# Minibinder designs against Type IV secretion protein Rhs

The target was Type IV secretion protein Rhs from Gammaproteobacteria, possibly a single domain of it. The binding site combined a largely hydrophobic helical surface with neighbouring loops, and the 94-residue minibinder met it with its first two helices.

Target sequence: MQRVMNNIFNTCCRAEFGNFNFGAAGYAAGIPAKILLMGAGWAQSRAGTSRPEWSRWYKDAPYGDDPQDQYWIEDGVKYAIENGY

Starting binder sequence: SLAEKIIMLVINNTALSKLLTIIDAIIDDLKNDPSISDEFRKAAKDFAETLFMYADRVVAKIEELLKSVDHSSLRSTAISLIRSLSSLRRRFNN

All structures and binding outcomes here were computed predictions, not measurements. Each design was made from the reference, meaning the best design up to that point, and compared with it.

## Around target Trp42 and Arg46

Binder Ala44, in helix 2, sat against target Trp42 and Trp57. The A44V swap seemed to diminish predicted affinity. The binder could no longer be placed reliably, perhaps because a branched side chain needed more room than the tryptophans allowed.

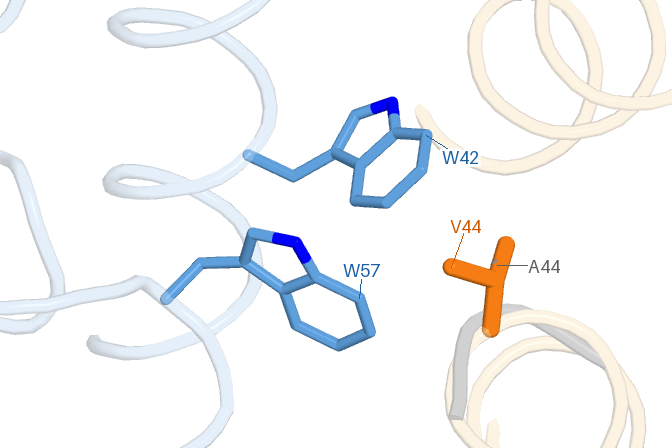
A44V laid onto the earlier design's pose, with the old side chain gray, the new one orange and target Trp42 and Trp57 blue. Each close-up shows one of several predicted models, with close polar atoms joined by dashes; the discussion ignores those that don't recur across predictions.

The binder was next altered by I7K+D29A in helix 1, where Ile7 grazed target Tyr85 and Asp29 touched target Trp42 while forming a salt bridge with Arg46. Its modelled grip tightened greatly, and this design became the reference. Lys7 hydrogen-bonded to target Tyr85, and binder Ala29 stayed against Trp42. Binder Asp33 and Glu39 gained salt bridges to target Arg46 and Lys59, respectively, and binder Thr50 settled against target Ile35. The helices may have seated better, though neither swap could be credited alone.

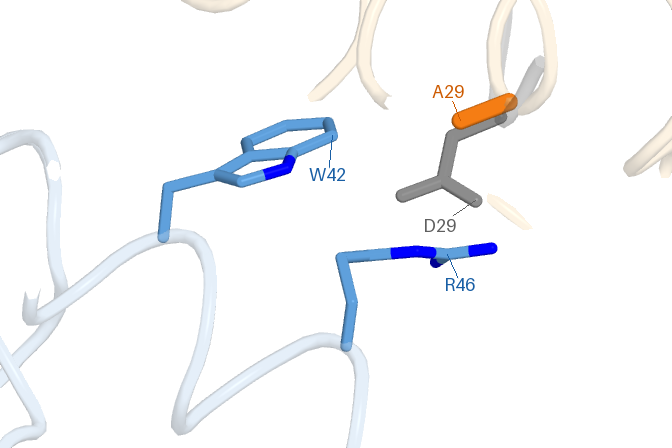
D29A beside target Trp42 and Arg46.

Binder Ile26, also in helix 1, rested on target Trp42. The I26Y change was predicted to hurt badly. Tyr26 still met Trp42 and binder Phe40 reached target Tyr58, but binder Glu39 lost its hold on Tyr58 and binder Ile11 left target Ala29. The larger ring probably shifted the binder.

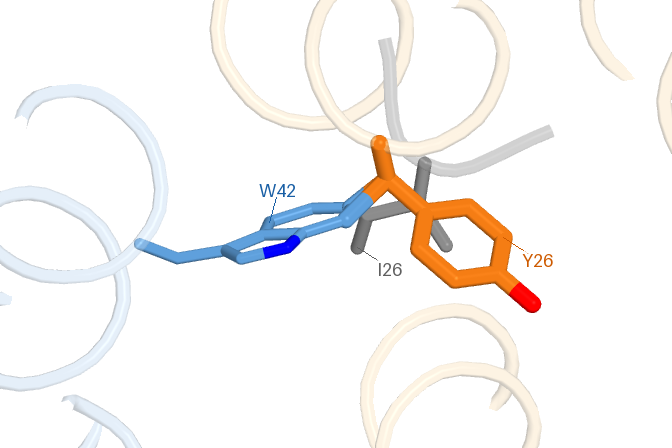
I26Y beside target Trp42.

D33Y replaced the binder loop aspartate that paired with target Arg46. Carrying it, the binder was expected to bind far worse than the reference. Tyr33 found no lasting contact, suggesting that a neutral ring could not stand in for the charge pair.

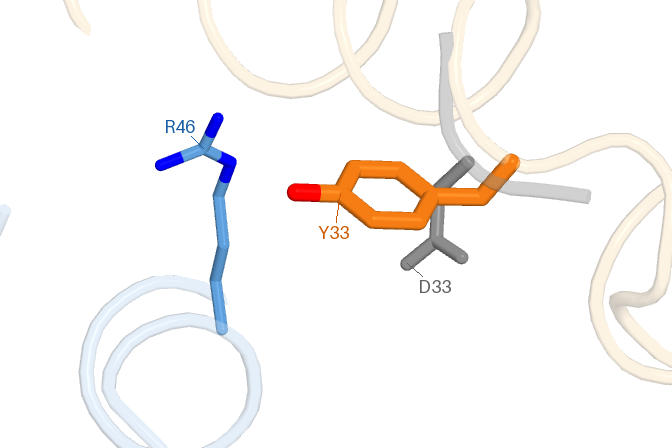
D33Y with target Arg46.

## The patch around target Ile35 and the Tyr85 edge

Binder Phe47, in helix 2, lay against target Ile35, Met38, Gly39 and Trp57. Once F47I was made, the computed grip was far looser than the reference's. No dependable bound arrangement emerged. Isoleucine, though hydrophobic, likely lacked the reach and flat face to cover this patch.

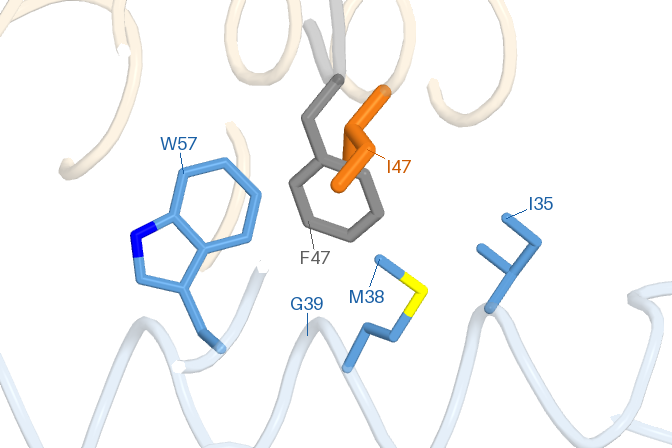
F47I among target Ile35, Met38, Gly39 and Trp57.

K7E reversed the charge of binder Lys7, which hydrogen-bonded to target Tyr85. The swap was expected to weaken the complex. Glu7 also bonded to Tyr85 and added contact with target Gln2 and Met5, so the contacts did not explain the decline. A positive charge may have been better suited to Tyr85, which ended the modelled chain.

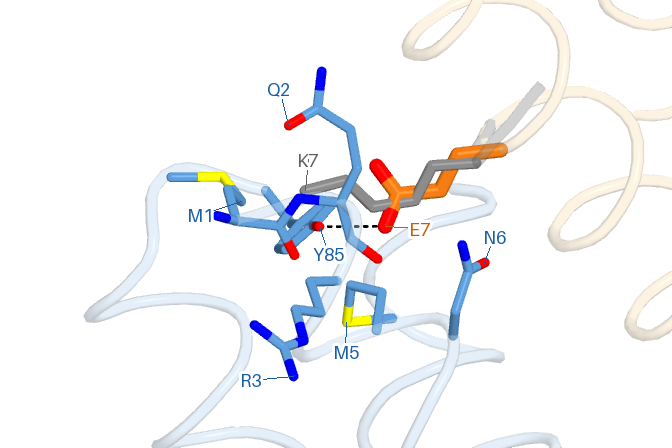
K7E near target Gln2, Met5 and Tyr85.

Binder Tyr54, in helix 2, covered the target's loop residues Ile31 and Pro32. Y54V appeared to diminish modelled affinity sharply. The binder's placement became uncertain, plausibly because valine was too short to replace a ring lying against proline.

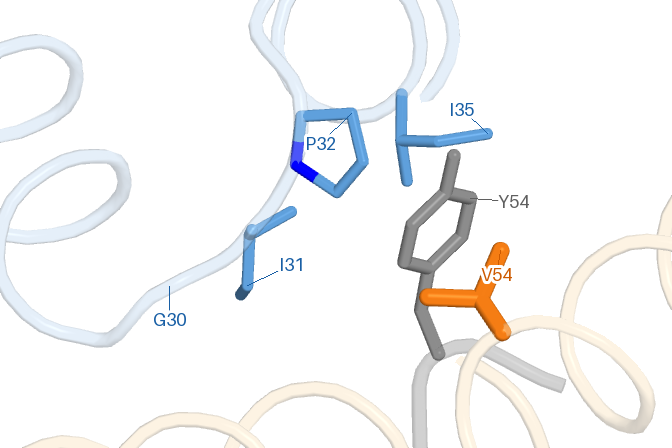
Y54V with target Gly30, Ile31, Pro32 and Ile35.

## The target's tryptophans and the binder's periphery

A25Y+F40Y altered binder Ala25, which brushed target Trp42, and binder Phe40, which touched target Trp42 and Trp57. The predicted grip loosened. Tyr25 still only skimmed Trp42, while Tyr40 kept both tryptophans, reached target Tyr58 and hydrogen-bonded to target Arg46. These contacts left the loss unexplained.

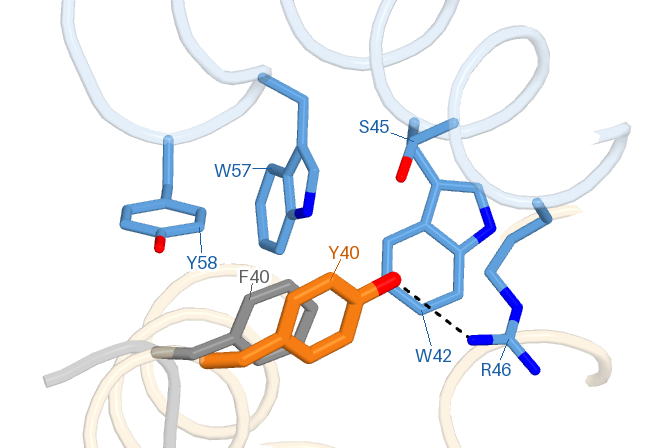
F40Y among target Trp42, Arg46, Trp57 and Tyr58.

Binder His71 lay in a loop with no persistent target contact. The H71D change seemed to do little to computed binding, and the reference stayed. Asp71 likewise found no partner, as would be expected away from the interface.

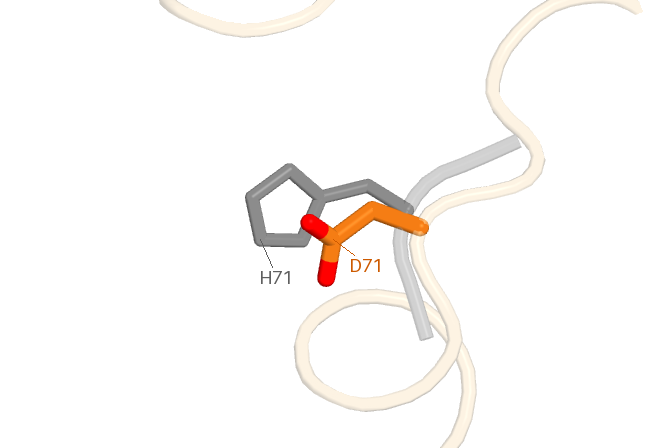
H71D, with no target residue near enough to draw.

F47D put an acid where the binder's phenyl ring met target Ile35, Met38, Gly39 and Trp57. With it, the binder was predicted to bind far worse than the reference. It had no reliable placement, probably reflecting both the lost ring and the cost of burying a charge.

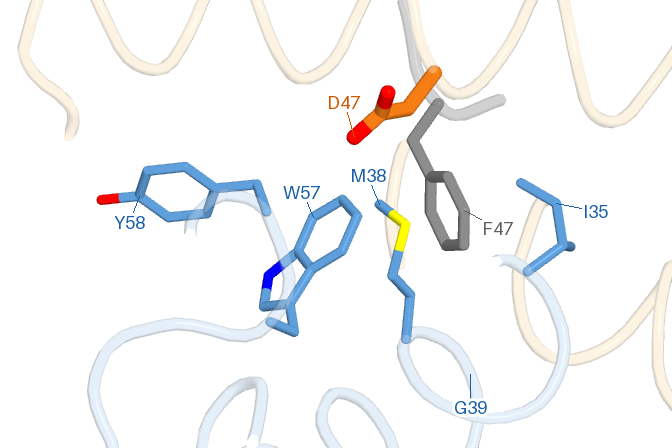
F47D with target Ile35, Met38, Gly39, Trp57 and Tyr58.

I26L exchanged the binder isoleucine on target Trp42 for its isomer. Once it was made, the binder was expected to grip more loosely than the reference. Leu26 kept the contact, but binder Ala44 lost Trp42. As with tyrosine here, a different shape seemed to disturb packing elsewhere.

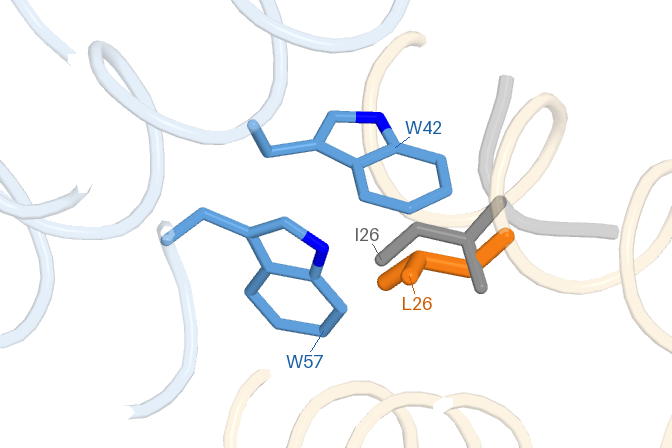
I26L near target Trp42 and Trp57.

## The target surface from Ala29 to Pro32

In binder helix 1, Val10 had no regular target contact and Asn12 only grazed target Ala29. V10T+N12E was expected to weaken the complex. Thr10 remained unengaged, while Glu12 lay against target Ala29. A charge beside that nonpolar residue may have been costly, but the swaps were not tested separately.

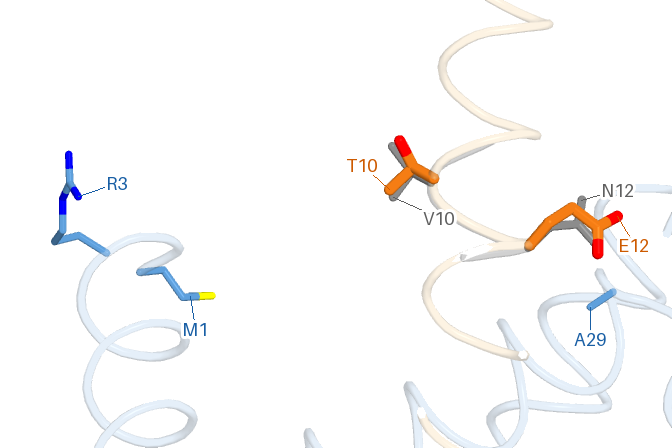
V10T+N12E with target Met1, Arg3 and Ala29.

F47G+Y54M removed the binder ring on target Ile35, Met38, Gly39 and Trp57, along with the one on target Ile31 and Pro32. Predicted affinity fell steeply. The bound position was again uncertain, consistent with the earlier swaps at either site. Glycine may also have destabilised helix 2.

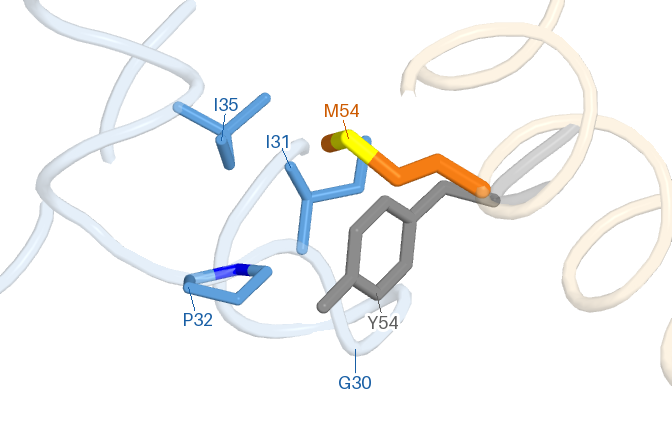
Y54M laid onto the earlier design's pose, near target Ile31, Pro32 and Ile35.

## The target's Trp57 loop and the binder's third helix

E39D+F40Y altered neighbours in binder helix 2. Glu39 had touched and hydrogen-bonded to target Tyr58 while pairing with target Lys59, and Phe40 had met target Trp42 and Trp57. The modelled grip stayed about as it was, and neither swap was kept. Asp39 made no stable contact, whereas Tyr40 retained the tryptophans and hydrogen-bonded to target Arg46. The loss and gain may have cancelled.

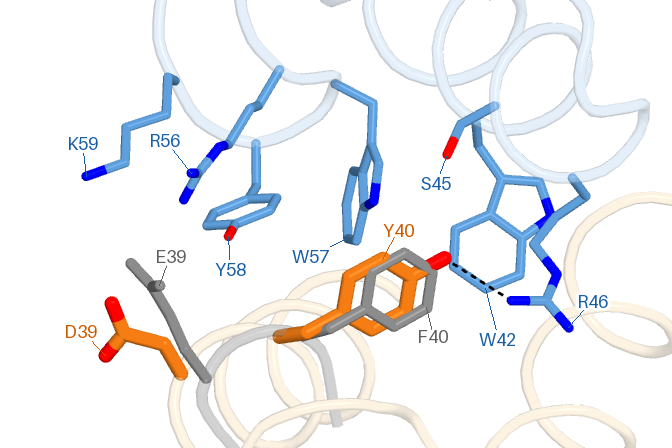
E39D+F40Y with target Trp42, Arg46, Trp57, Tyr58 and Lys59.

Binder Thr77, in helix 3, had no consistent contact with the target. The T77I change made little predicted difference and was not retained. Ile77 stayed clear too, presumably too distant to matter.

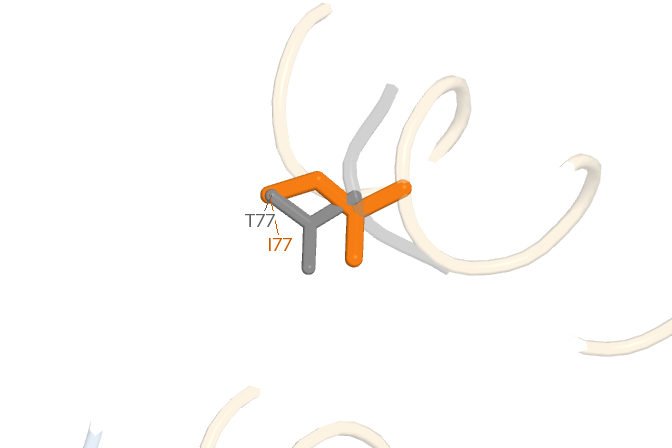
T77I, with no target residue close enough to show.

F40E replaced the binder ring resting on target Trp42 and Trp57. Carrying it, the binder was predicted to bind better, and this design became the reference. Glu40 hydrogen-bonded to target Trp57 and lay against both Trp57 and Tyr58. Its flexible side chain may have offered the indole NH an acceptor, a bond that neither phenylalanine nor tyrosine had made.

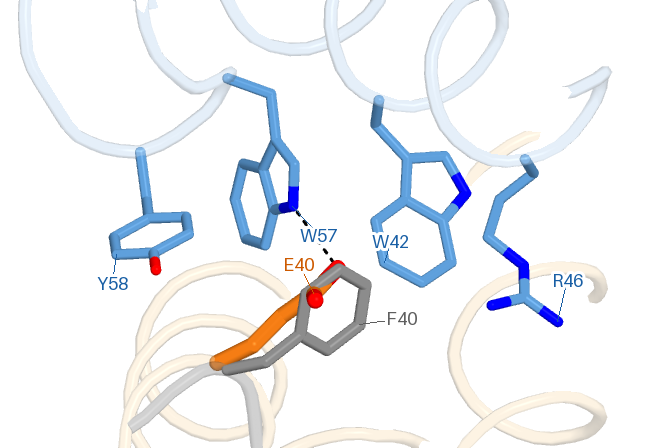
F40E among target Trp42, Arg46, Trp57 and Tyr58.

## The target helix from Asn21 to Ala29

Binder Thr14, in helix 1, lightly touched target Asn21 and Ala25. With T14W in place, the computed grip was about as tight as that of the reference, which was retained. Trp14 lay on target Phe22 and Ala25, but binder Ile11 left target Tyr85, binder Lys18 left target Phe22, and binder Glu39 lost its hydrogen bond to target Tyr58. The added bulk apparently traded old contacts for new.

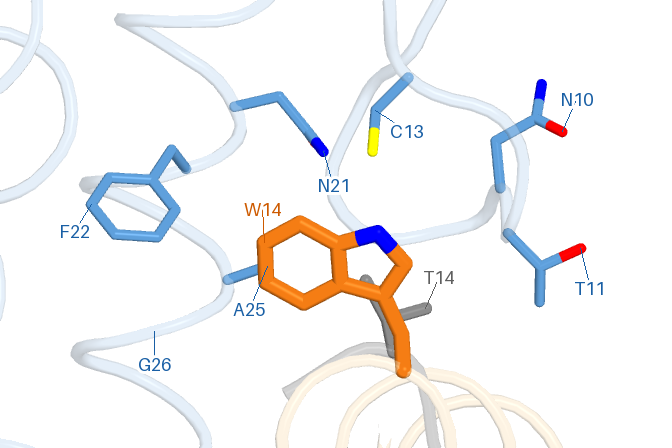
T14W near target Asn21, Phe22 and Ala25.

In the same binder helix, Ile11 nestled against target Ala25, Ala28, Ala29 and Tyr85, and Ile22 met target Phe22. I11F+I22F was expected to weaken the complex. The binder's new Phe22 touched target Phe22 and Gly39, but its Phe11 held no steady contact. Binder Met8 also left target Tyr85, and binder Glu39 lost its hydrogen bond to target Tyr58. A poor fit at position 11 was a plausible cause, though it was never isolated.

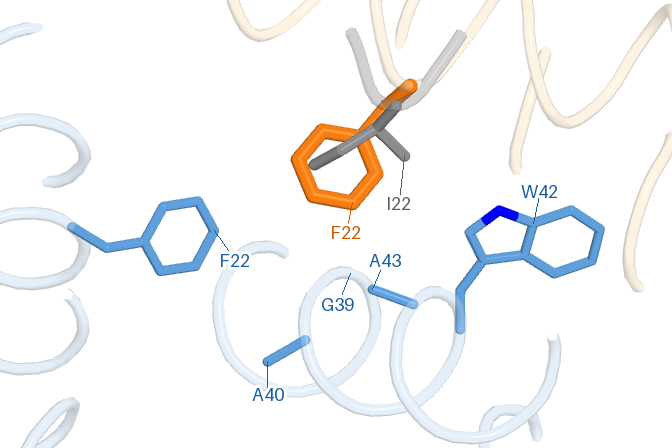
I22F near target Phe22, Gly39 and Trp42.

V10A+K61L changed binder Val10, which lacked a target partner, and Lys61 in helix 2, which hydrogen-bonded to the backbone of target Ala29. The pair seemed to leave predicted affinity intact and was not carried forward. Ala10 stayed unengaged, Leu61 merely brushed target Ala29, and binder Ile11 lost contact with that residue. The lysine's bond therefore appeared dispensable, at least in this pairing.

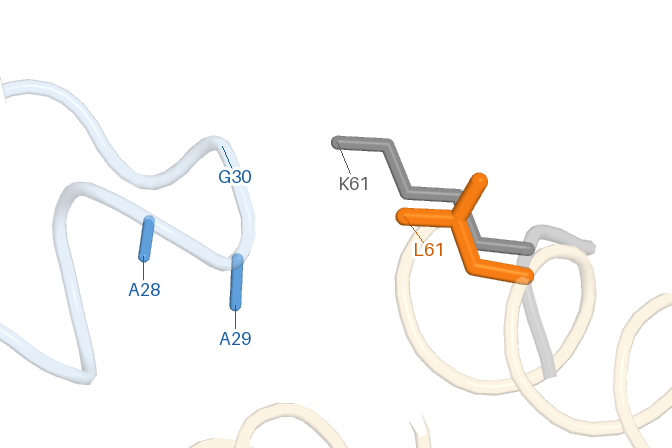
K61L beside target Ala28, Ala29 and Gly30.

## The whole interface

The best design carried I7K+D29A+F40E. It ranked far above the start in predicted binding, and its interface was modelled with confidence.

Final binder sequence: SLAEKIKMLVINNTALSKLLTIIDAIIDALKNDPSISDEERKAAKDFAETLFMYADRVVAKIEELLKSVDHSSLRSTAISLIRSLSSLRRRFNN

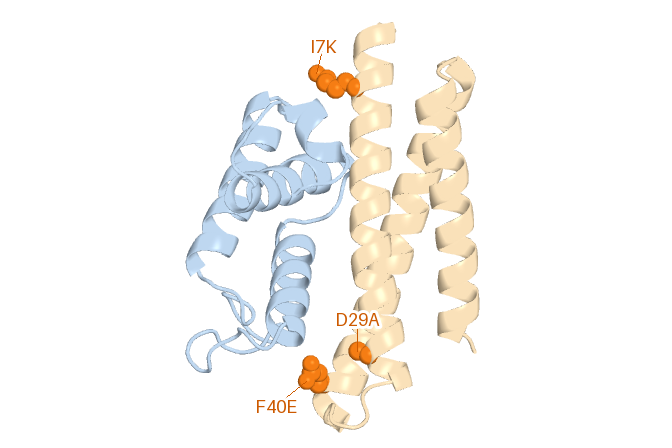
The final complex, with the target pale blue, the binder pale orange and side chains that differ from the start as orange spheres.

The predictions favored aromatic anchors on binder helix 2: Phe47 over target Ile35, Met38, Gly39 and Trp57, and Tyr54 over target Ile31 and Pro32. Beside the target's tryptophans, they preferred isoleucine at binder position 26 and a small alanine at 44. Less direct evidence supported binder Ile11 on the target's alanine-rich helix.

Around this core they favored matched polar groups: binder Asp33 for target Arg46, Glu40 for target Trp57 and Lys7 for target Tyr85, the lysine having arrived together with binder Ala29. The swaps to avoid were those that removed an anchor ring, reshaped positions 26 or 44, gave up the acid at 33 or made position 7 acidic. Extra contacts alone did not ensure better predicted binding, and swaps at the remote positions 71 and 77 offered no gain.